Researcher: An aspartate stands out among the alanines, valine and leucine of one helix in our target, an MFS transporter from Gordonia bronchialis. The binder is a nanobody.

Target sequence: MIFEPEPDDGPVEVSATYRVAEERHDEFLDAMAAVARSRRRTGARNWRLYRSGDEPDRFVEQFIVSSWSEYRRQHRDRWTSYDHDNVARVLAMTGSGEPDEEHLFTTDVR

Starting nanobody: QVQLVESGGGSVQAGGSLRLSCAASGSVNNISAIGWYRQAPGKQRELVAAITRSGGKIYADFVKGRFTISRDNAKNTVYLQMNSLKPEDTAVYYCKAVSWRGSGDFNYSAYWGQGTQVTVSS

Predicted complex (target, then binder):
């Protein structure tokens, strides 16, 4: 995190990007089903997985959690070794770079 | 911070065997998975095998039946036993660890070793 959100800041849009070679897409999609269950069990709403039309090996999961403090509390208190394994299995399939997760907060427009 | 050191690479004739080792040090308690990737000249780095913290294993299709990944938790070391090696297995083999960044930070980081050369002659 580059800036420190306030605890009740939210909703939080969480975005995680994965780059997966074509021969692993089917296995990746199966593994992402387990990740989706982990996310929903720990407070995620509106979970979706997108495939980039511009970069066909790039996938993005997105979901919403009610506040920054709720997101952190859910992961501190309820994210188990099983949930870590679900994410780790997916991350082991990516062939490049650092895992890329973003936390987005609404901002006012004029 | 995780440091990874690969060893066990070398040259071998087709049909031979090699055992790669990846020793992890530093903040090893947050490692969620360790795996092996390879890169042949002119190709992209590709997954070979990985093992999760709870012992789940992942193998690339081209590897099935020939390579076995295992872990020694006491030594923080992951092994890749490579049997029935083929010339197309020639590549630099890299160890990769995926680590959760610690309490209160839910992003994961990837750490890579320096790579070890495997050369399989026909």
């Amino acid at each position: 995190m580059i800036f420190e959100p306030e605890p009740d800041d939210g909703p939080v849009e969480v975005s995680a990007t994965y780059r997966v070679a074509e021969e692993r897409h089917d296995e990746f999609l199966d593994a992402m089903a387990a990740v989706a269950r982990s996310r929903r069990r720990t407070g995620a709403r509106n979970w979706r997985l997108y495939r980039s039309g511009d970069e066909p090996d790039r996938f993005v999961e997105q979901f919403i959690v009610s506040s920054w403090s709720e997101y952190r509390r859910q992961h501190r208190d309820r994210w188990t070794s099983y949930d870590h394994d679900n994410v780790a299995r997916v991350l082991a399939m990516t062939g490049s770079g650092e895992p890329d997760e973003e936390h987005l907060f609404t901002t006012d427009v004029r | 911070q995780v440091q990874l050191v690969e060893s066990g690479g070398g040259s071998v004739q087709a049909g031979g065997s090699l055992r790669l080792s990846c020793a992890a040090s530093g903040s090893v308690n947050n490692i969620s998975a360790i795996g092996w990737y390879r890169q042949a000249p002119g190709k992209q780095r590709e997954l070979v095998a990985a093992i999760t913290r709870s012992g789940g294993k992942i193998y690339a299709d081209f590897v099935k039946g020939r390579f076995t990944i295992s872990r020694d938790n006491a030594k923080n070391t992951v092994y890749l036993q490579m049997n029935s090696l083929k010339p197309e297995d020639t590549a630099v083999y890299y160890c990769k660890a995926v680590s959760w960044r610690g309490s209160g930070d839910f992003n994961y980081s990837a750490y890579w070793g320096q790579g070890t050369q495997v050369t399989v002659s026909s």

Modeller: That is target D85, which hydrogen-bonds to binder S54 in CDR2. Numbering runs sequentially along each chain, not by an antibody scheme. All structures and binding effects here are computed and would need confirming by experiment.

Researcher: What does W100L+G102L+F106N do in CDR3?

Modeller: Binder W100 rests on target H84, G102 has no stable partner, and F106 lies against target Y71, R72 and H75. Predicted affinity is essentially unchanged, so the start remains the current lead. L100 keeps target H84, while N106 loses the ring's contacts. New packing elsewhere, including binder A33 on target A88, may compensate.

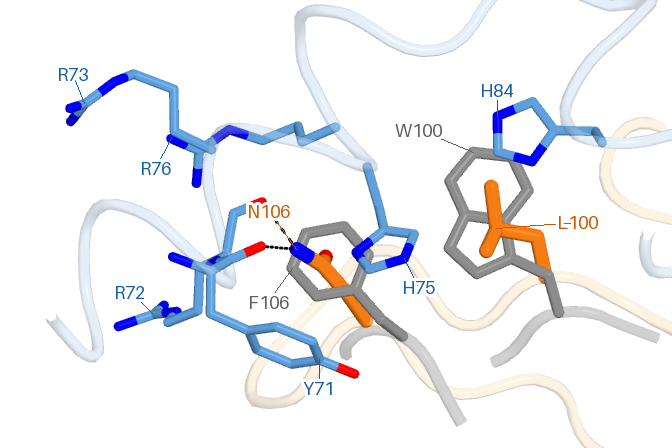
F106N and W100L near target Y71, R72, H75 and H84, with old side chains gray, new ones orange and target residues blue. The close-ups each come from a single predicted structure, whose polar contacts are dashed; the text counts only contacts that most of the models share.

Researcher: And S54K+I58S+K96D?

Modeller: Binder S54 bonds to target D85, I58 packs against target R89, and K96 bonds to the backbone of target L91. Predicted affinity decreases sharply. The candidate cannot be placed reliably, so disruption of those contacts is only a plausible explanation.

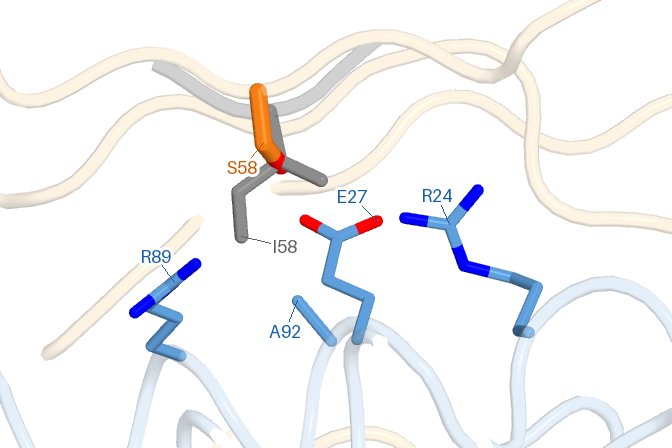
I58S, overlaid on the earlier pose, near target R24, E27, R89 and A92.

Researcher: What about A33V+F106N+N107L?

Modeller: Binder A33 in CDR1 grazes target A88, F106 covers target Y71, R72 and H75, and N107 brushes target E101 and H103. Predicted affinity increases, making this the current lead. V33 packs against target A88 and A92, N106 bonds to the backbone of target E101, and L107 takes over target H75. Small alanines plausibly leave room for valine, though no swap is isolated.

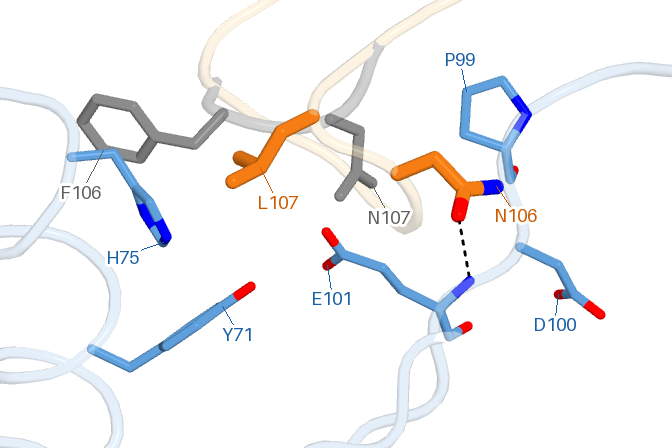
F106N and N107L near target Y71, H75 and E101, with the old binder overlaid on the new pose.

Researcher: How does G102L+D105K+S109P fare?

Modeller: Binder G102 and S109 lack steady partners, and D105 skims target E101 and H103. This candidate decreases predicted affinity. L102 reaches target R76, but binder V33 loses target A92 and binder Y108 loses target P99. Proline, which touches nothing consistently, may constrain the loop awkwardly.

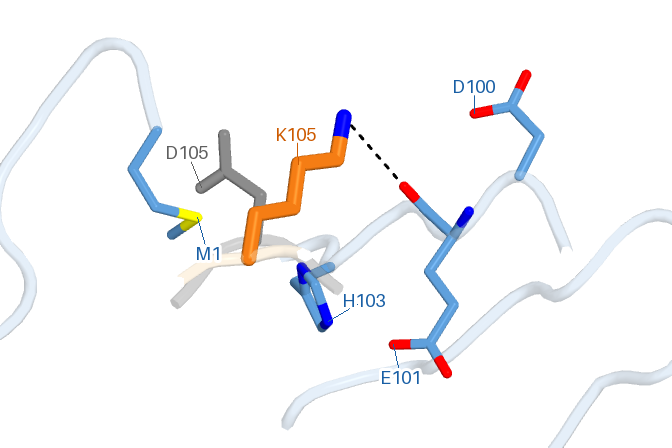
D105K near target D100, E101 and H103.

Researcher: And S32L+I58L+G102L+D105K?

Modeller: Binder S32 grazes target A88 and I58 rests on target R89, with G102 and D105 as before. Here predicted affinity increases, and all four swaps carry forward. L32 packs against target H84, L58 keeps target R89, and L102 and K105 make only glancing contacts. The previous candidate shares those last two, so the difference probably lies in L32, L58 or the absence of proline.

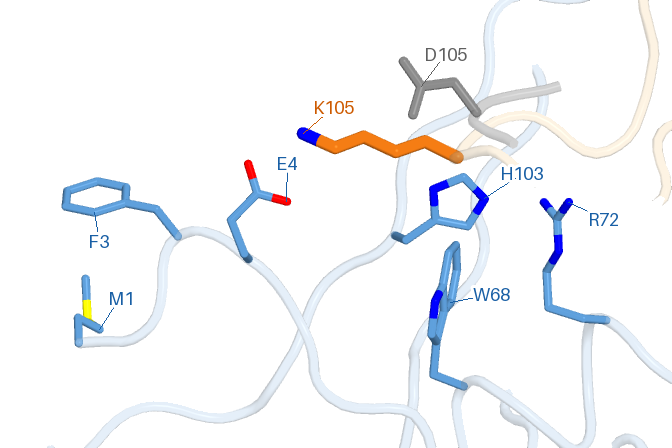
D105K near target F3, W68, R72 and H103.

Researcher: What happens with V98N alone?

Modeller: Binder V98 in CDR3 sits against target L91. The swap increases predicted affinity and joins the current lead. N98 still meets target L91, while binder N106 gains hydrogen bonds to target E98 and the P99 backbone, and binder L102 reaches target R73. The local contact doesn't explain the gain, so the loop may be settling differently.

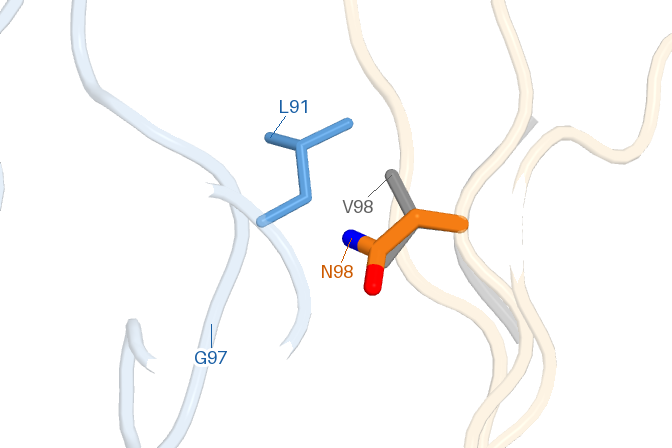
V98N beside target L91 and G97.

Researcher: What of R53A+N98T+K105E+N106H?

Modeller: Binder R53 brushes target D85, and N98 meets target L91. K105 now forms a salt bridge with target D100, and N106 bonds to target E98, P99 and E101. Predicted affinity decreases. T98 keeps its packing, but the bridge disappears, and of those three hydrogen-bond partners H106 retains only target E101. Glutamate may suit this acidic stretch poorly, though the swaps cannot be separated.

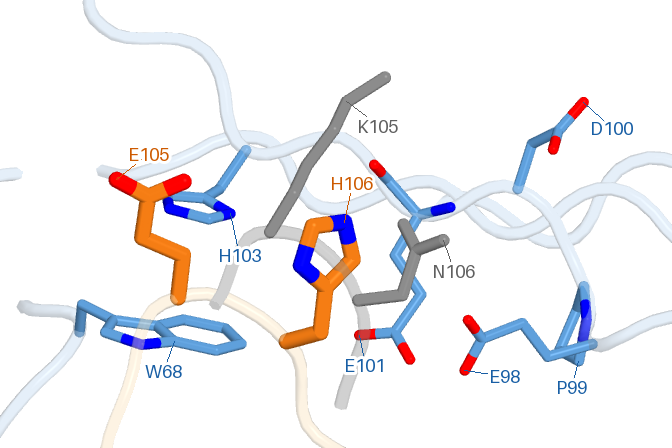
N106H and K105E near target E98, D100, E101 and H103.

Researcher: And R53S+Y59Q+N106Y?

Modeller: Binder R53 and Y59 lightly touch target D85 and R24, respectively, and N106 holds the bonds just described. Predicted affinity stays about level, and the current lead stands. Q59 and Y106 make backbone hydrogen bonds with target R24 and R72, perhaps offsetting the lost bridge to target D100.

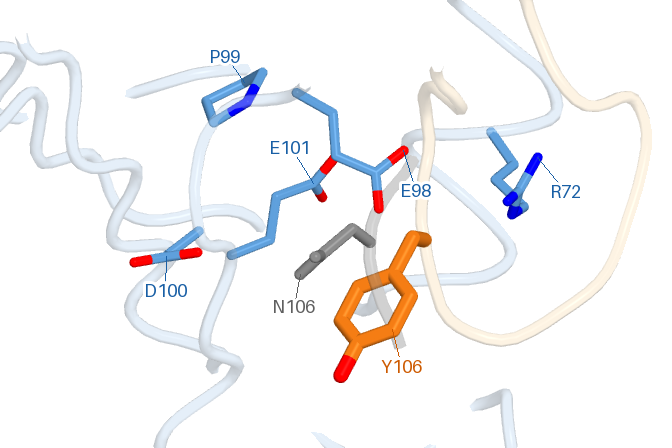
N106Y near target R72, E98 and E101.

Researcher: What does Y108S do?

Modeller: Binder Y108 in CDR3 hydrogen-bonds to target H75 and nestles against target H75, V87, L91 and P99. With serine, predicted affinity decreases. S108 only skims target L91, E98 and P99, so it is probably too small to fill this largely hydrophobic patch.

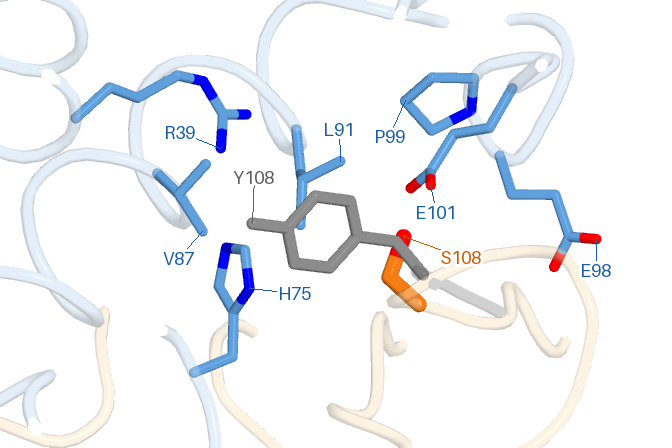
Y108S among target H75, V87, L91 and P99.

Researcher: How about T52D+G104R+L107M?

Modeller: Binder T52 bonds to target D85, the G104 backbone bonds to target R72, and L107 lies on target Y71 and H75. The result is a decrease in predicted affinity. M107 keeps that packing and R104 pairs with target E4, but D52 disengages and binder S54 loses target D85. Repulsion between the aspartates is a likely contributor.

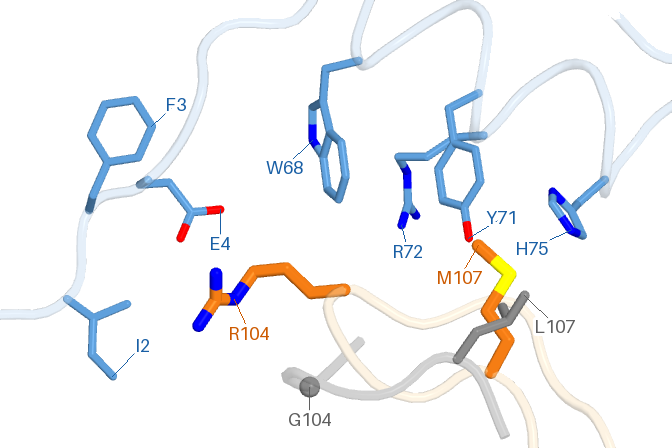
L107M and G104R near target E4, Y71, R72 and H75.

Researcher: And N98V+W100L+N106K+S109E?

Modeller: Binder N98 meets target L91, W100 now lies on target H75 and R76, N106 bonds along target E98 to E101, and S109 grazes target E98. Little changes in predicted affinity, so none is kept. L100 takes target H84, and new backbone bonds reach target R76. These may offset giving up binder N98.

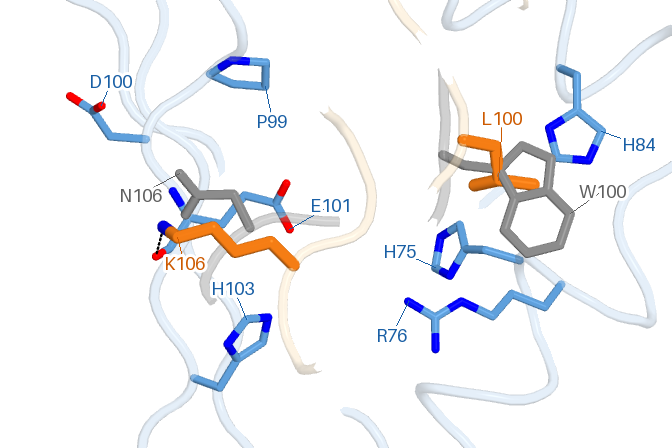
N106K and W100L near target R76, H84 and E101.

Researcher: What about L58D by itself?

Modeller: Binder L58 in CDR2 leans on target R89. Predicted affinity holds roughly steady, and leucine stays. D58 forms a salt bridge with target R24 but sits near target E27, so attraction may be cancelled by repulsion and lost packing.

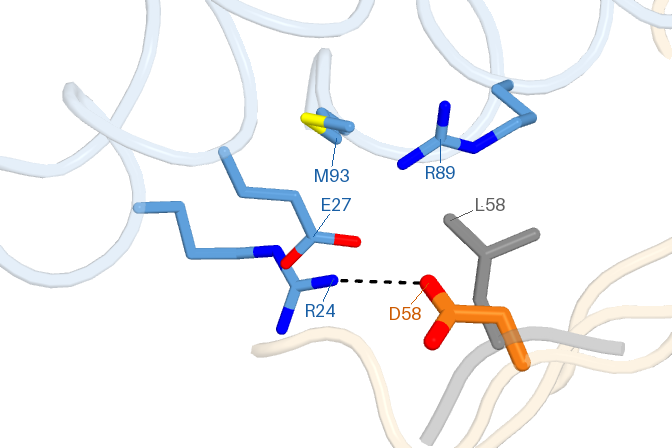
L58D near target R24, E27 and R89.

Researcher: How does Y59H+G104P+L107D turn out?

Modeller: Binder Y59 brushes target R24, G104 bonds through its backbone to target R72, and L107 covers target Y71 and H75. Together the swaps decrease predicted affinity. P104 trades the backbone bond for packing against target W68. D107 bonds to target Y71 and H103, but leaves target H75 and brings negative charge beside target E101. Either change could be costly.

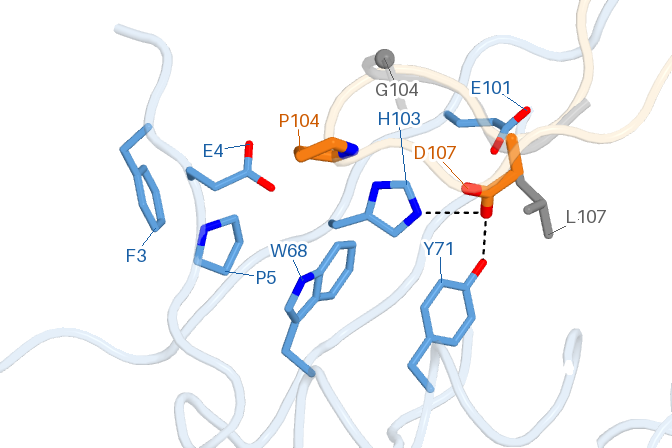
L107D and G104P near target W68, Y71, E101 and H103.

Researcher: And L58F+R101P+L102Y+G104L?

Modeller: Binder L58 rests on target R89, R101 pairs with target E98, and the L102 and G104 backbones bond to target R72. There is a large decrease in predicted affinity. F58 adds target A92 and L104 packs against target W68 and R72, but the salt bridge and both backbone bonds vanish. Added bulk apparently cannot replace that polar network.

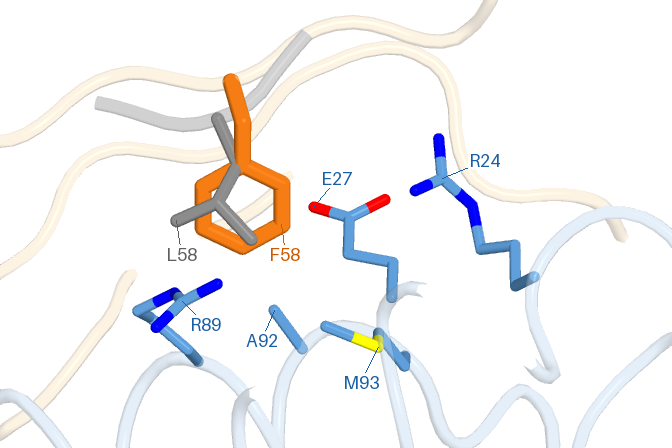
L58F near target R89, A92 and M93.

Researcher: What comes of V33I+T52W+L58D?

Modeller: Binder V33 sits on target A88, T52 fits against target D85 and A88, and L58 meets target R89. Predicted affinity decreases steeply, and no trustworthy pose emerges. Since L58D alone is tolerated, crowding of the helix by tryptophan or isoleucine seems the likelier cause.

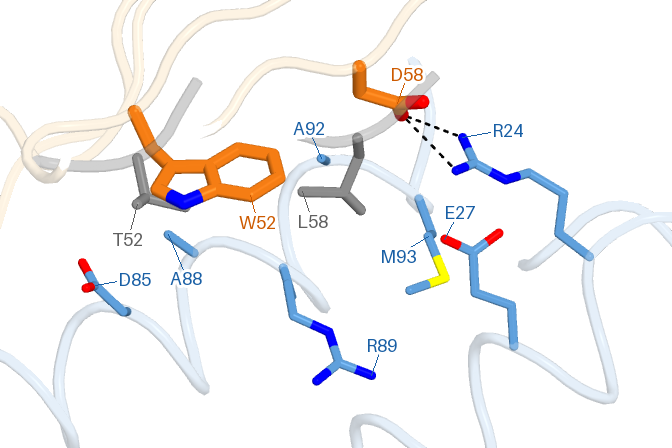
T52W and L58D near target R24, D85, A88 and R89.

Researcher: And G56T+Y59H+W100L?

Modeller: Binder G56 has no lasting contact, Y59 skims target R24, and W100 lies on target H75 and R76. Predicted affinity increases, and this becomes the current lead. T56 hydrogen-bonds to target D85, H59 remains peripheral, and L100 packs against target H84. The added bond is an appealing explanation, but the three swaps share the credit.

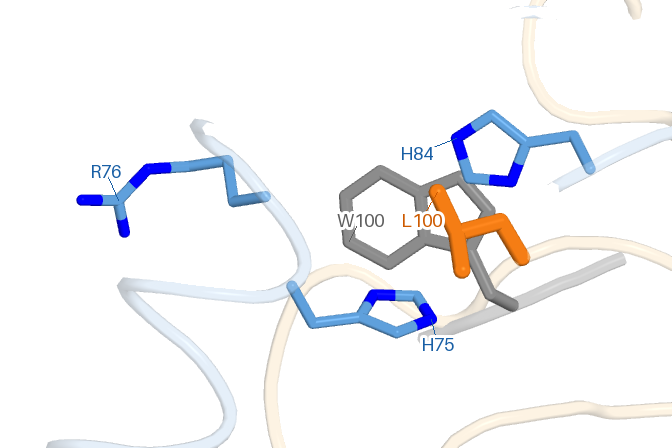
W100L near target H75, R76 and H84.

Researcher: Which design is best overall?

Modeller: That one, with predicted affinity far above the start and a confidently modelled interface. It carries S32L+A33V+G56T+I58L+Y59H+V98N+W100L+G102L+D105K+F106N+N107L.

Final sequence: QVQLVESGGGSVQAGGSLRLSCAASGSVNNILVIGWYRQAPGKQRELVAAITRSGTKLHADFVKGRFTISRDNAKNTVYLQMNSLKPEDTAVYYCKANSLRLSGKNLYSAYWGQGTQVTVSS

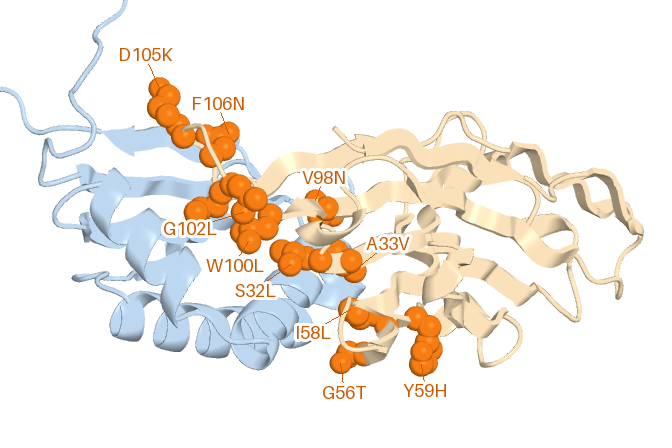
The final complex, with the target pale blue, the binder pale orange and side chains that differ from the start as orange spheres.

Researcher: So what does this target want from a binder?

Modeller: The predictions favor small hydroxyl side chains at binder 52, 54 and 56 around target D85. They favor moderate hydrophobic ones nearby: valine at 33 on target A88, leucines at 32 and 100 on target H84, and leucine at 107 on target W68 and H75. Binder K96 bonds to the target backbone, R101 pairs with target E98, and the CDR3 backbone, with glycine at 104, engages target R72.

Those preferences are inferred from grouped swaps. Single swaps support tyrosine over serine at binder 108 and asparagine over valine at 98, both against target L91, while 58 accepts leucine or aspartate. The predictions disfavor shrinking binder 108 and, less certainly, bulk at 52, acidic residues at 52, 96 or 107, and prolines at 101, 104 or 109.